A binder for the DMP19 family protein from Methylomicrobium lacus faced a problem of mixed chemistry. The site, built from helices and loops, combined nonpolar side chains that favor burial with charged ones that need water or a polar partner. The starting binder was a nanobody of 124 residues. All structures and binding changes described here were predicted by computation, and none was observed in an experiment.

Target sequence: MADLIDTTVDKLIRRGFDPMRSPFAHKVAVMLVTAQGIIDNGGFEYLFGNPFHQETRLEDFIAVYEAVGAAKSAEAFQVALTRWREGLSDFESLDAVLWANSEANYKKLDEYIVNHESEYV

Starting nanobody: EVQLVESGGGLVRAGGSLRLSCAASLRTSSLIILRMGWFRQDPGKEREFVAAIRSSRGSTSYPDSVKGRFTISKDNARNAVYLQMNNLKPEDTAVYYCAVLVLDGGVFALRDYWGQGTQVTVSS

The two are predicted to dock like this:
């Protein structure tokens, strides 16, 4: 069976995804996968160390977790972003939230894509 | 840039086993491996999908021709993927290619990377 999330992200990227101009539903798919993937590999330290291009708004990462109903992950992300902007780098407890919810967050994204099918045609 | 190192091919009798390995080296923290997998190709034919595994969730997929005989697994710490091939048949003879789909999170771009291939030969 083809992976709906991977297929959707592949399609959106090849069509020219832009974090400032793309529809919000496209940001949900692409940016959630981006953030969760980076955090799964190296936590928030990895994410904030990533040299995102200047048009990427880090608050959009929080918004996409909220949109799929991943409230605990969105809250942890908000706390982590605040800490990072204040020059703090202690993310261990926040990483744990994202790691513990990684599978559930991907399931929520899958449901979001199914429920917003017209946005992904 | 991503570098792939493949190993594990060779000659084996029908009914035997081989284990292929592929390790990916990522140059920047913005690169996310979305999927790793294996394809194979006979001379003069198109490449055939063999196995894939999602990096973060570990879900796997296989065509019917190898289900139950081949198992893909990964080692997240090494960015490595393995293909355990059991009960090999002469029809499994091919060049096996590691393939990696990478999301460049800094620019939101997808990139495909392929290994150079490793020969697997299954004799009767």
């Amino acid at each position: 069976m083809a992976d709906l999330i991977d297929t959707t992200v592949d399609k959106l990227i090849r069509r020219g995804f832009d974090p400032m101009r793309s529809p919000f539903a496209h940001k949900v798919a692409v940016m959630l996968v981006t953030a969760q993937g980076i955090i799964d590999n190296g936590g928030f330290e990895y994410l904030f160390g990533n040299p995102f291009h200047q048009e990427t708004r880090l608050e959009d990462f929080i918004a996409v977790y909220e949109a799929v109903g991943a409230a605990k992950s969105a809250e942890a992300f908000q706390v982590a972003l605040t800490r990072w902007r204040e020059g703090l780098s202690d993310f261990e407890s926040l990483d744990a939230v994202l790691w513990a919810n990684s599978e559930a967050n991907y399931k929520k994204l899958d449901e979001y894509i199914v429920n917003h099918e017209s946005e992904y045609v | 840039e991503v570098q792939l190192v493949e190993s594990g091919g060779g000659l084996v009798r029908a009914g035997g086993s081989l284990r292929l390995s592929c390790a990916a080296s990522l140059r920047t923290s913005s690169l996310i491996i979305l999927r790793m997998g294996w394809f194979r190709q006979d001379p003069g034919k198109e490449r055939e999908f063999v196995a894939a595994i999602r990096s973060s969730r570990g879900s796997t997929s296989y065509p019917d021709s190898v289900k139950g005989r081949f198992t893909i697994s990964k080692d997240n710490a090494r960015n490595a993927v393995y293909l355990q091939m059991n009960n090999l048949k002469p029809e499994d003879t091919a060049v096996y290619y590691c393939a990696v789909l990478v999301l460049d999170g800094g620019v939101f771009a997808l990139r495909d990377y392929w290994g150079q291939g490793t020969q697997v030969t299954v004799s009767s």

Residues are numbered sequentially along each chain, without an antibody numbering scheme. In the starting model, the nanobody's CDR3 loop supplied most of the nonpolar contact. Its Phe108 lay among target residues Phe17, Pro19, Val30, Met31, Thr34, Phe52 and Thr56, while its Leu103 met Thr34 and its Leu110 met Val9 and Ile13. In CDR1, Ile32 rested against target Ile38. Binder Arg35 and Asp112 formed salt bridges with target Asp6 and Arg14, respectively. Each trial was compared with the working design, the best one found up to that point.

## Trial 1: S29P/G106S

The pair S29P/G106S improved predicted binding. In CDR1, Ser29 had made no consistent contact, whereas Pro29 lay against target Tyr46. In CDR3, Gly106 had only grazed the target loop from Asn50 to His53, whereas Ser106 formed a hydrogen bond from its backbone to that of His53. A proline ring suits an aromatic neighbor, and both replacements restrict backbone motion, which may have helped settle the loops. Their separate contributions were not resolved, and both entered the working design.

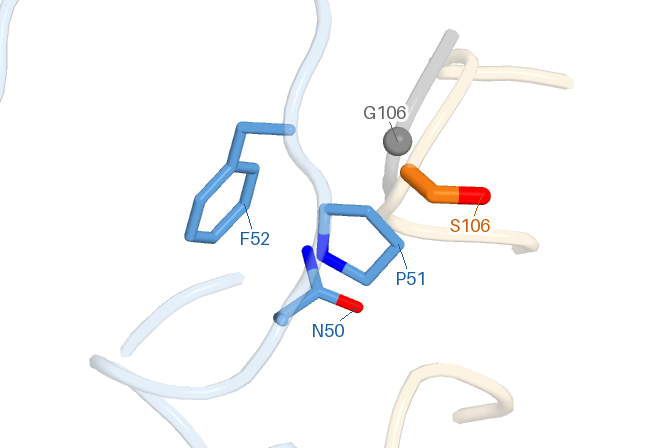
G106S beside target Asn50, Pro51 and Phe52, with the old side chain in gray, the new one in orange and target residues in blue. Dashes in these pictures mark polar contacts in a single prediction; the discussion ignores those that don't recur across predictions.

## Trial 2: F108Y/A109L

With F108Y/A109L, predicted binding was reduced. Binder Phe108 had been nestled among target Phe17, Pro19, Val30, Thr34 and Phe52, and neighboring Ala109 had just reached target Ile13. The variant could not be placed reliably, so its contacts were unknown. Burying a tyrosine hydroxyl in such nonpolar surroundings could be costly, but the larger leucine might equally have crowded the loop. Neither change was kept.

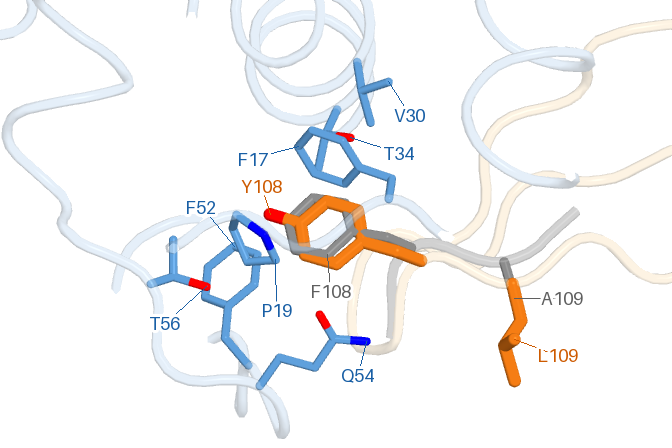
F108Y/A109L with target residues including Phe17, Pro19, Val30, Thr34 and Phe52.

## Trial 3: S56D

The CDR2 change S56D left predicted binding essentially unchanged. Ser56 had no persistent partner at this stage, and Asp56 only brushed target Tyr106. A salt bridge appeared between binder Arg54 and target Asp6, but brought no net advantage, perhaps because the added negative charge was unwelcome near an acidic part of the target. The working design retained serine.

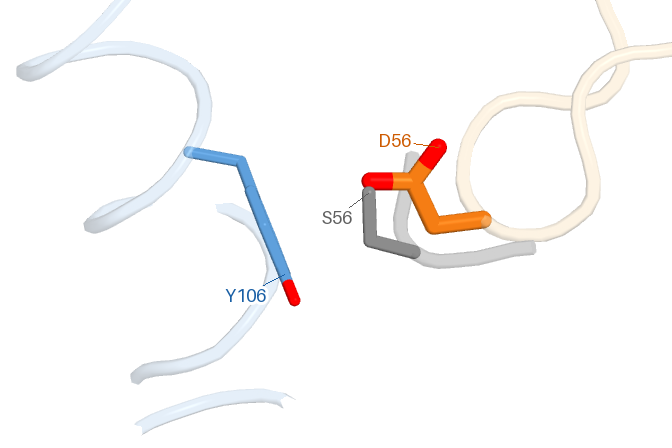
S56D near target Tyr106.

## Trial 4: I32N/L103F/F108V

Combining I32N/L103F/F108V greatly reduced predicted binding. All three original side chains had pressed against target Thr34, with Ile32 also covering Gly37 and Ile38, and Phe108 occupying its nonpolar pocket. No dependable binding arrangement emerged for the variant. It had made one nonpolar contact residue polar, enlarged another and shrunk the third, and any of these could have spoiled the fit. The set was discarded.

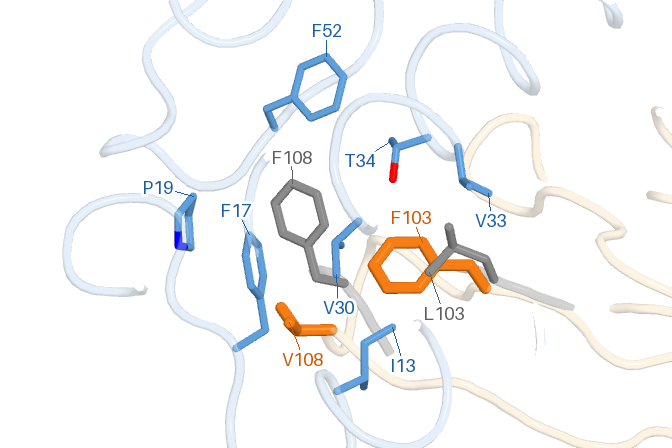
F108V and L103F, with the variant laid onto the earlier design's pose, near target Ile13, Phe17, Val30, Thr34 and Phe52.

## Trial 5: S30G/I32V/R111E

Predicted binding improved with S30G/I32V/R111E. Binder Gly30, like the serine before it, only skimmed target Ile38 and Asn50. Val32 kept the contacts with target Gly37 and Ile38 but gave up the one with Thr34. In CDR3, neither Arg111 nor Glu111 engaged the target consistently.

The new contact appeared elsewhere, as binder Ser106 settled against target Pro51. One interpretation was that smaller CDR1 side chains let the neighboring loop seat better, although this trial alone could not apportion the credit. All three changes were carried forward.

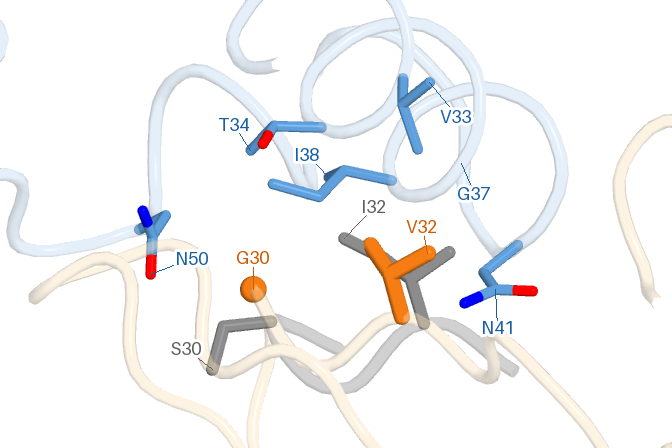
I32V and S30G beside target Thr34, Gly37, Ile38, Asn41 and Asn50.

## Trial 6: G30S

The single reversal G30S reduced predicted binding. Serine made the same glancing contacts with target Ile38 and Asn50 as glycine, but binder Ser106 no longer rested on target Pro51. Because nothing else had been changed, this showed that Gly30 mattered in the working design. Even a small side chain here apparently disturbed the seating of another loop, and glycine stayed.

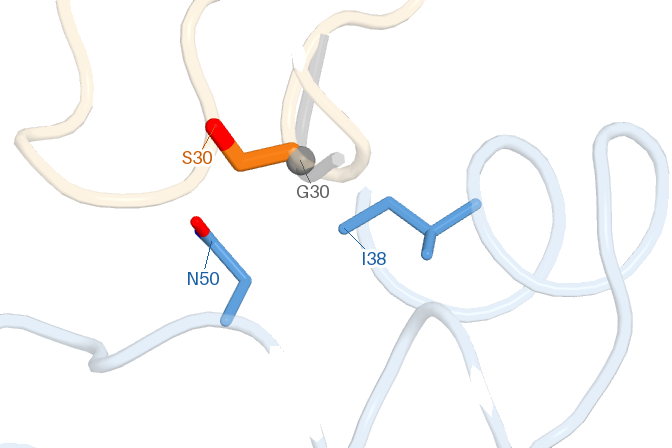
G30S near target Ile38 and Asn50.

## Trial 7: L26V

When L26V was introduced into CDR1, predicted binding was reduced. Leu26 had lightly touched target Asn41, and the shorter valine made no lasting contact. So small a loss did not readily explain the result, and branching closer to the backbone may also have altered the loop's shape. Leucine was retained.

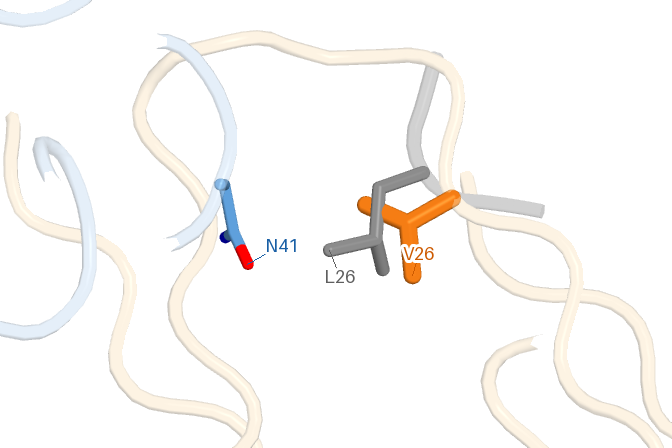
L26V near target Asn41.

## Trial 8: S55Y/G105Y

The changes S55Y/G105Y caused a large reduction in predicted binding. Ser55 in CDR2 had been in marginal contact with target Asp6, as had Gly105 in CDR3 with target Thr34, Asn50 and Phe52. With both tyrosines present, the position of the nanobody became uncertain. Light contact does not guarantee spare room, and either ring might have been too bulky. The loop might also have needed glycine's backbone freedom. Both changes were dropped.

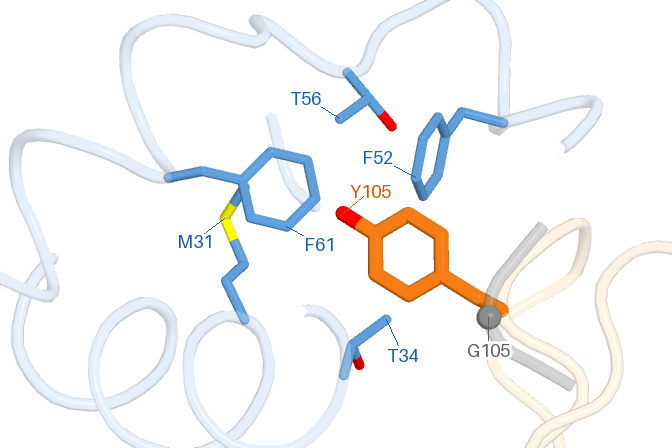
G105Y with target Met31, Thr34, Phe52, Thr56 and Phe61.

## Trial 9: V32I

Restoring isoleucine through V32I sharply reduced predicted binding. Val32 had fitted against target Gly37 and Ile38, whereas Ile32 only grazed Ile38 and Asn41, and the whole nanobody shifted. Binder Arg54 gained contact with target Tyr106, but binder Arg57 lost a salt bridge with target Asp110, and binder Ser106 left target Pro51.

Isoleucine is only one methylene group larger than valine, and it had been accommodated in the starting design. In the current arrangement, however, that extra bulk seemed enough to displace the binder from the helix. Val32 remained.

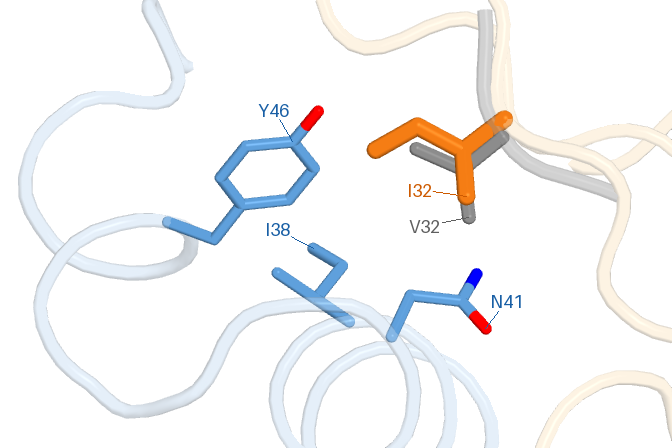
V32I, with the old binder laid onto the new pose, near target Ile38, Asn41 and Tyr46.

## Trial 10: S56V/F108R

For S56V/F108R, predicted binding was much reduced. In the working design, Ser56 had by now come to hydrogen-bond with target Asp3 and Asp6 and to lie against Ile5 and Tyr106. Val56 held none of these contacts. Arg108 abandoned the phenylalanine's pocket for a salt bridge with target Glu55.

The nanobody moved, and although its Val107 reached target Pro19, its Leu31 lost a backbone hydrogen bond to target Asn41 and its Ser106 lost both Pro51 and His53. An ion pair was probably poor compensation for a buried aromatic ring, though S56V could have shared the blame. Neither was adopted.

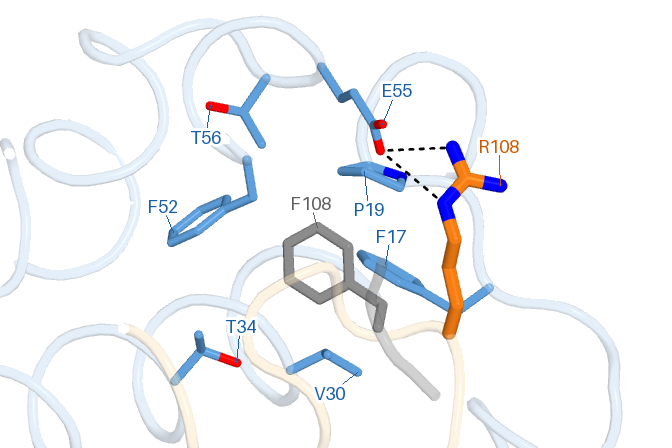
F108R with target Phe17, Pro19, Val30, Thr34, Phe52, Glu55 and Thr56.

## Trial 11: P29M/V32N/L103S

The combination P29M/V32N/L103S also reduced predicted binding by a wide margin. Previously, binder Pro29 had contacted target Tyr46, Val32 had covered Gly37 and Ile38, and Leu103 had spanned Ile13 and Thr34. The variant yielded no trustworthy placement. Asparagine and serine were plausibly poor substitutes on these largely nonpolar surfaces, and methionine lacked proline's rigidity, but the effects could not be separated. The working design stood.

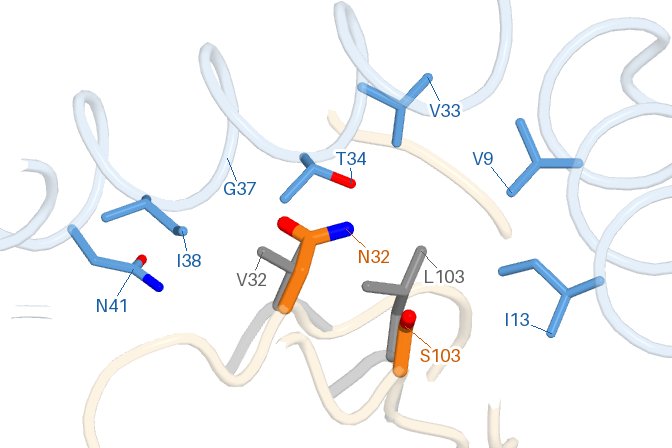
V32N and L103S, with the variant laid onto the earlier design's pose, near target Ile13, Thr34, Gly37 and Ile38.

## Trial 12: T28S

Removing a methyl group from CDR1 through T28S improved predicted binding. Neither threonine nor serine maintained contact with the target, so the contacts offered no explanation. An indirect effect on loop shape was possible. Ser28 joined the working design.

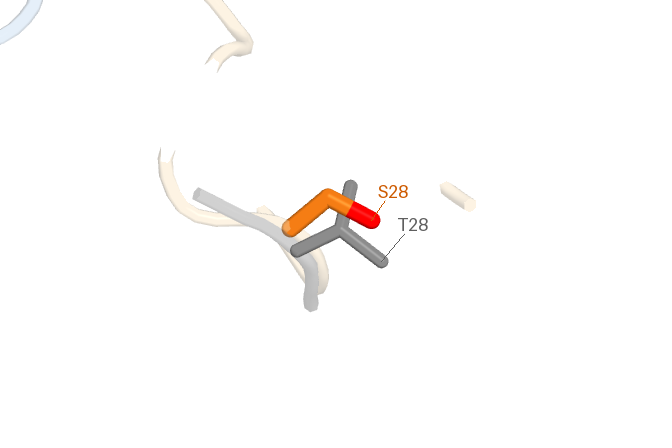
T28S, with no target residue close enough to be drawn.

## Trial 13: G30N

After G30N, predicted binding was strongly reduced. Asn30 lay firmly against target Asn50, which glycine had merely skimmed, and binder Arg54 gained a salt bridge with target Asp3. These additions did not account for the loss. Since serine had also fared worse than glycine, a side chain here probably imposed a steric or conformational cost that outweighed any contact it made. Gly30 was kept.

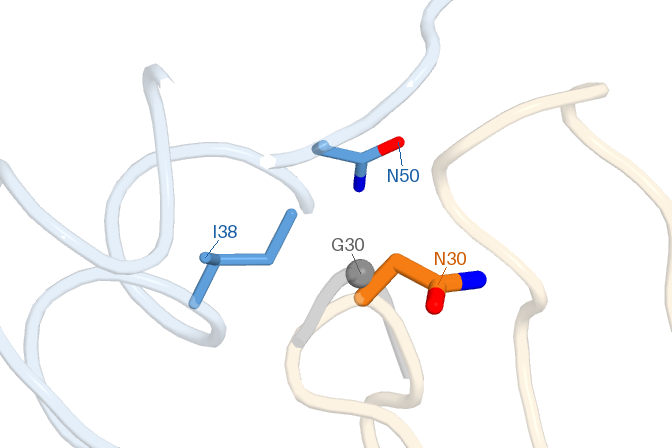
G30N near target Ile38 and Asn50.

## Trial 14: P29S/G30S/S106G

Returning three positions to their starting residues with P29S/G30S/S106G reduced predicted binding. Ser29 still lay against target Tyr46, and Ser30 now pressed on target Asn50. Gly106 preserved the backbone hydrogen bond with target His53 but lost the contact with Pro51. The Tyr46 contact therefore did not require proline, nor the His53 bond serine. G30S had been unfavorable by itself, so the cost of the other two reversals remained unclear. None was retained.

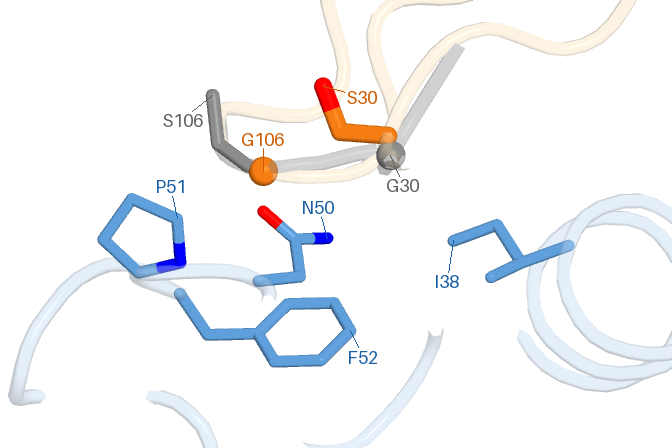
S106G and G30S with target Ile38, Asn50, Pro51 and Phe52.

## Trial 15: S56P

With S56P, predicted binding was improved. Ser56 had hydrogen-bonded with target Asp3 and Asp6 while touching Tyr106. Pro56 gave up those bonds and lay against both Ile5 and Tyr106, and neighboring binder Arg57 also gained contact with Ile5. Exposed hydrogen bonds compete with water and may have been worth less than this packing. Valine had made no such contacts, albeit alongside F108R, which suggested that proline's ring shape or backbone restraint mattered as well. The change was kept.

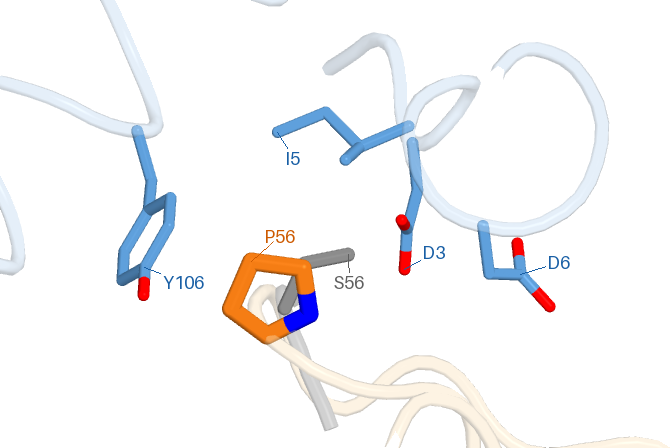
S56P among target Asp3, Ile5, Asp6 and Tyr106.

## What the predictions favored

The best design overall carried T28S/S29P/S30G/I32V/S56P/G106S/R111E. Its predicted binding was greatly improved over the start, and its interface was modelled with confidence.

Final nanobody: EVQLVESGGGLVRAGGSLRLSCAASLRSPGLVILRMGWFRQDPGKEREFVAAIRSPRGSTSYPDSVKGRFTISKDNARNAVYLQMNNLKPEDTAVYYCAVLVLDGSVFALEDYWGQGTQVTVSS

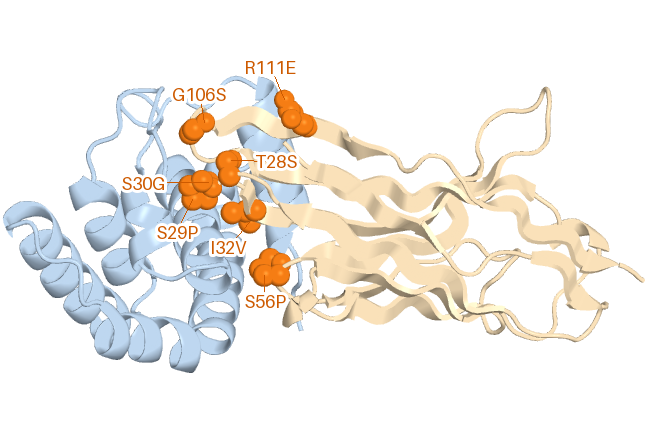
The final complex, with the target in pale blue, the binder in pale orange and side chains that differ from the start as orange spheres.

The predictions favored a nonpolar center supplied by CDR3. Binder Phe108 filled the pocket around target Phe17, Pro19, Val30 and Met31, flanked by Leu103 on Ile13 and Thr34, and by Leu110 on Asp10, Ile13 and Arg14. Binder Ser106 rested on target Pro51 and bonded through its backbone to His53. Every variant that replaced Phe108 or Leu103 fared worse, although each contained other changes.

In CDR1, the predictions favored compact residues, most clearly glycine at position 30 and valine at position 32, against target Gly37 and Ile38. Binder Pro29 met target Tyr46, and Leu31 made a backbone hydrogen bond to Asn41. Leu26 and Ser28 were preferred for less evident reasons, and the value of Glu111 in CDR3 was never isolated.

At the acidic edge of the site, the favored design paired binder Arg35 with target Asp6 and Asp10, Arg54 with Asp6, and Arg57 with Asp110, while binder Ser59 hydrogen-bonded to Asp3. Among these polar contacts, proline at position 56 suited the small nonpolar patch of target Ile5 and Tyr106.

The predictions argued against added bulk at binder positions 30 and 32 and, less conclusively, against tyrosines at 55 and 105 or polar side chains in the nonpolar center. They favored close fit across the whole interface over any extra contact gained at its expense.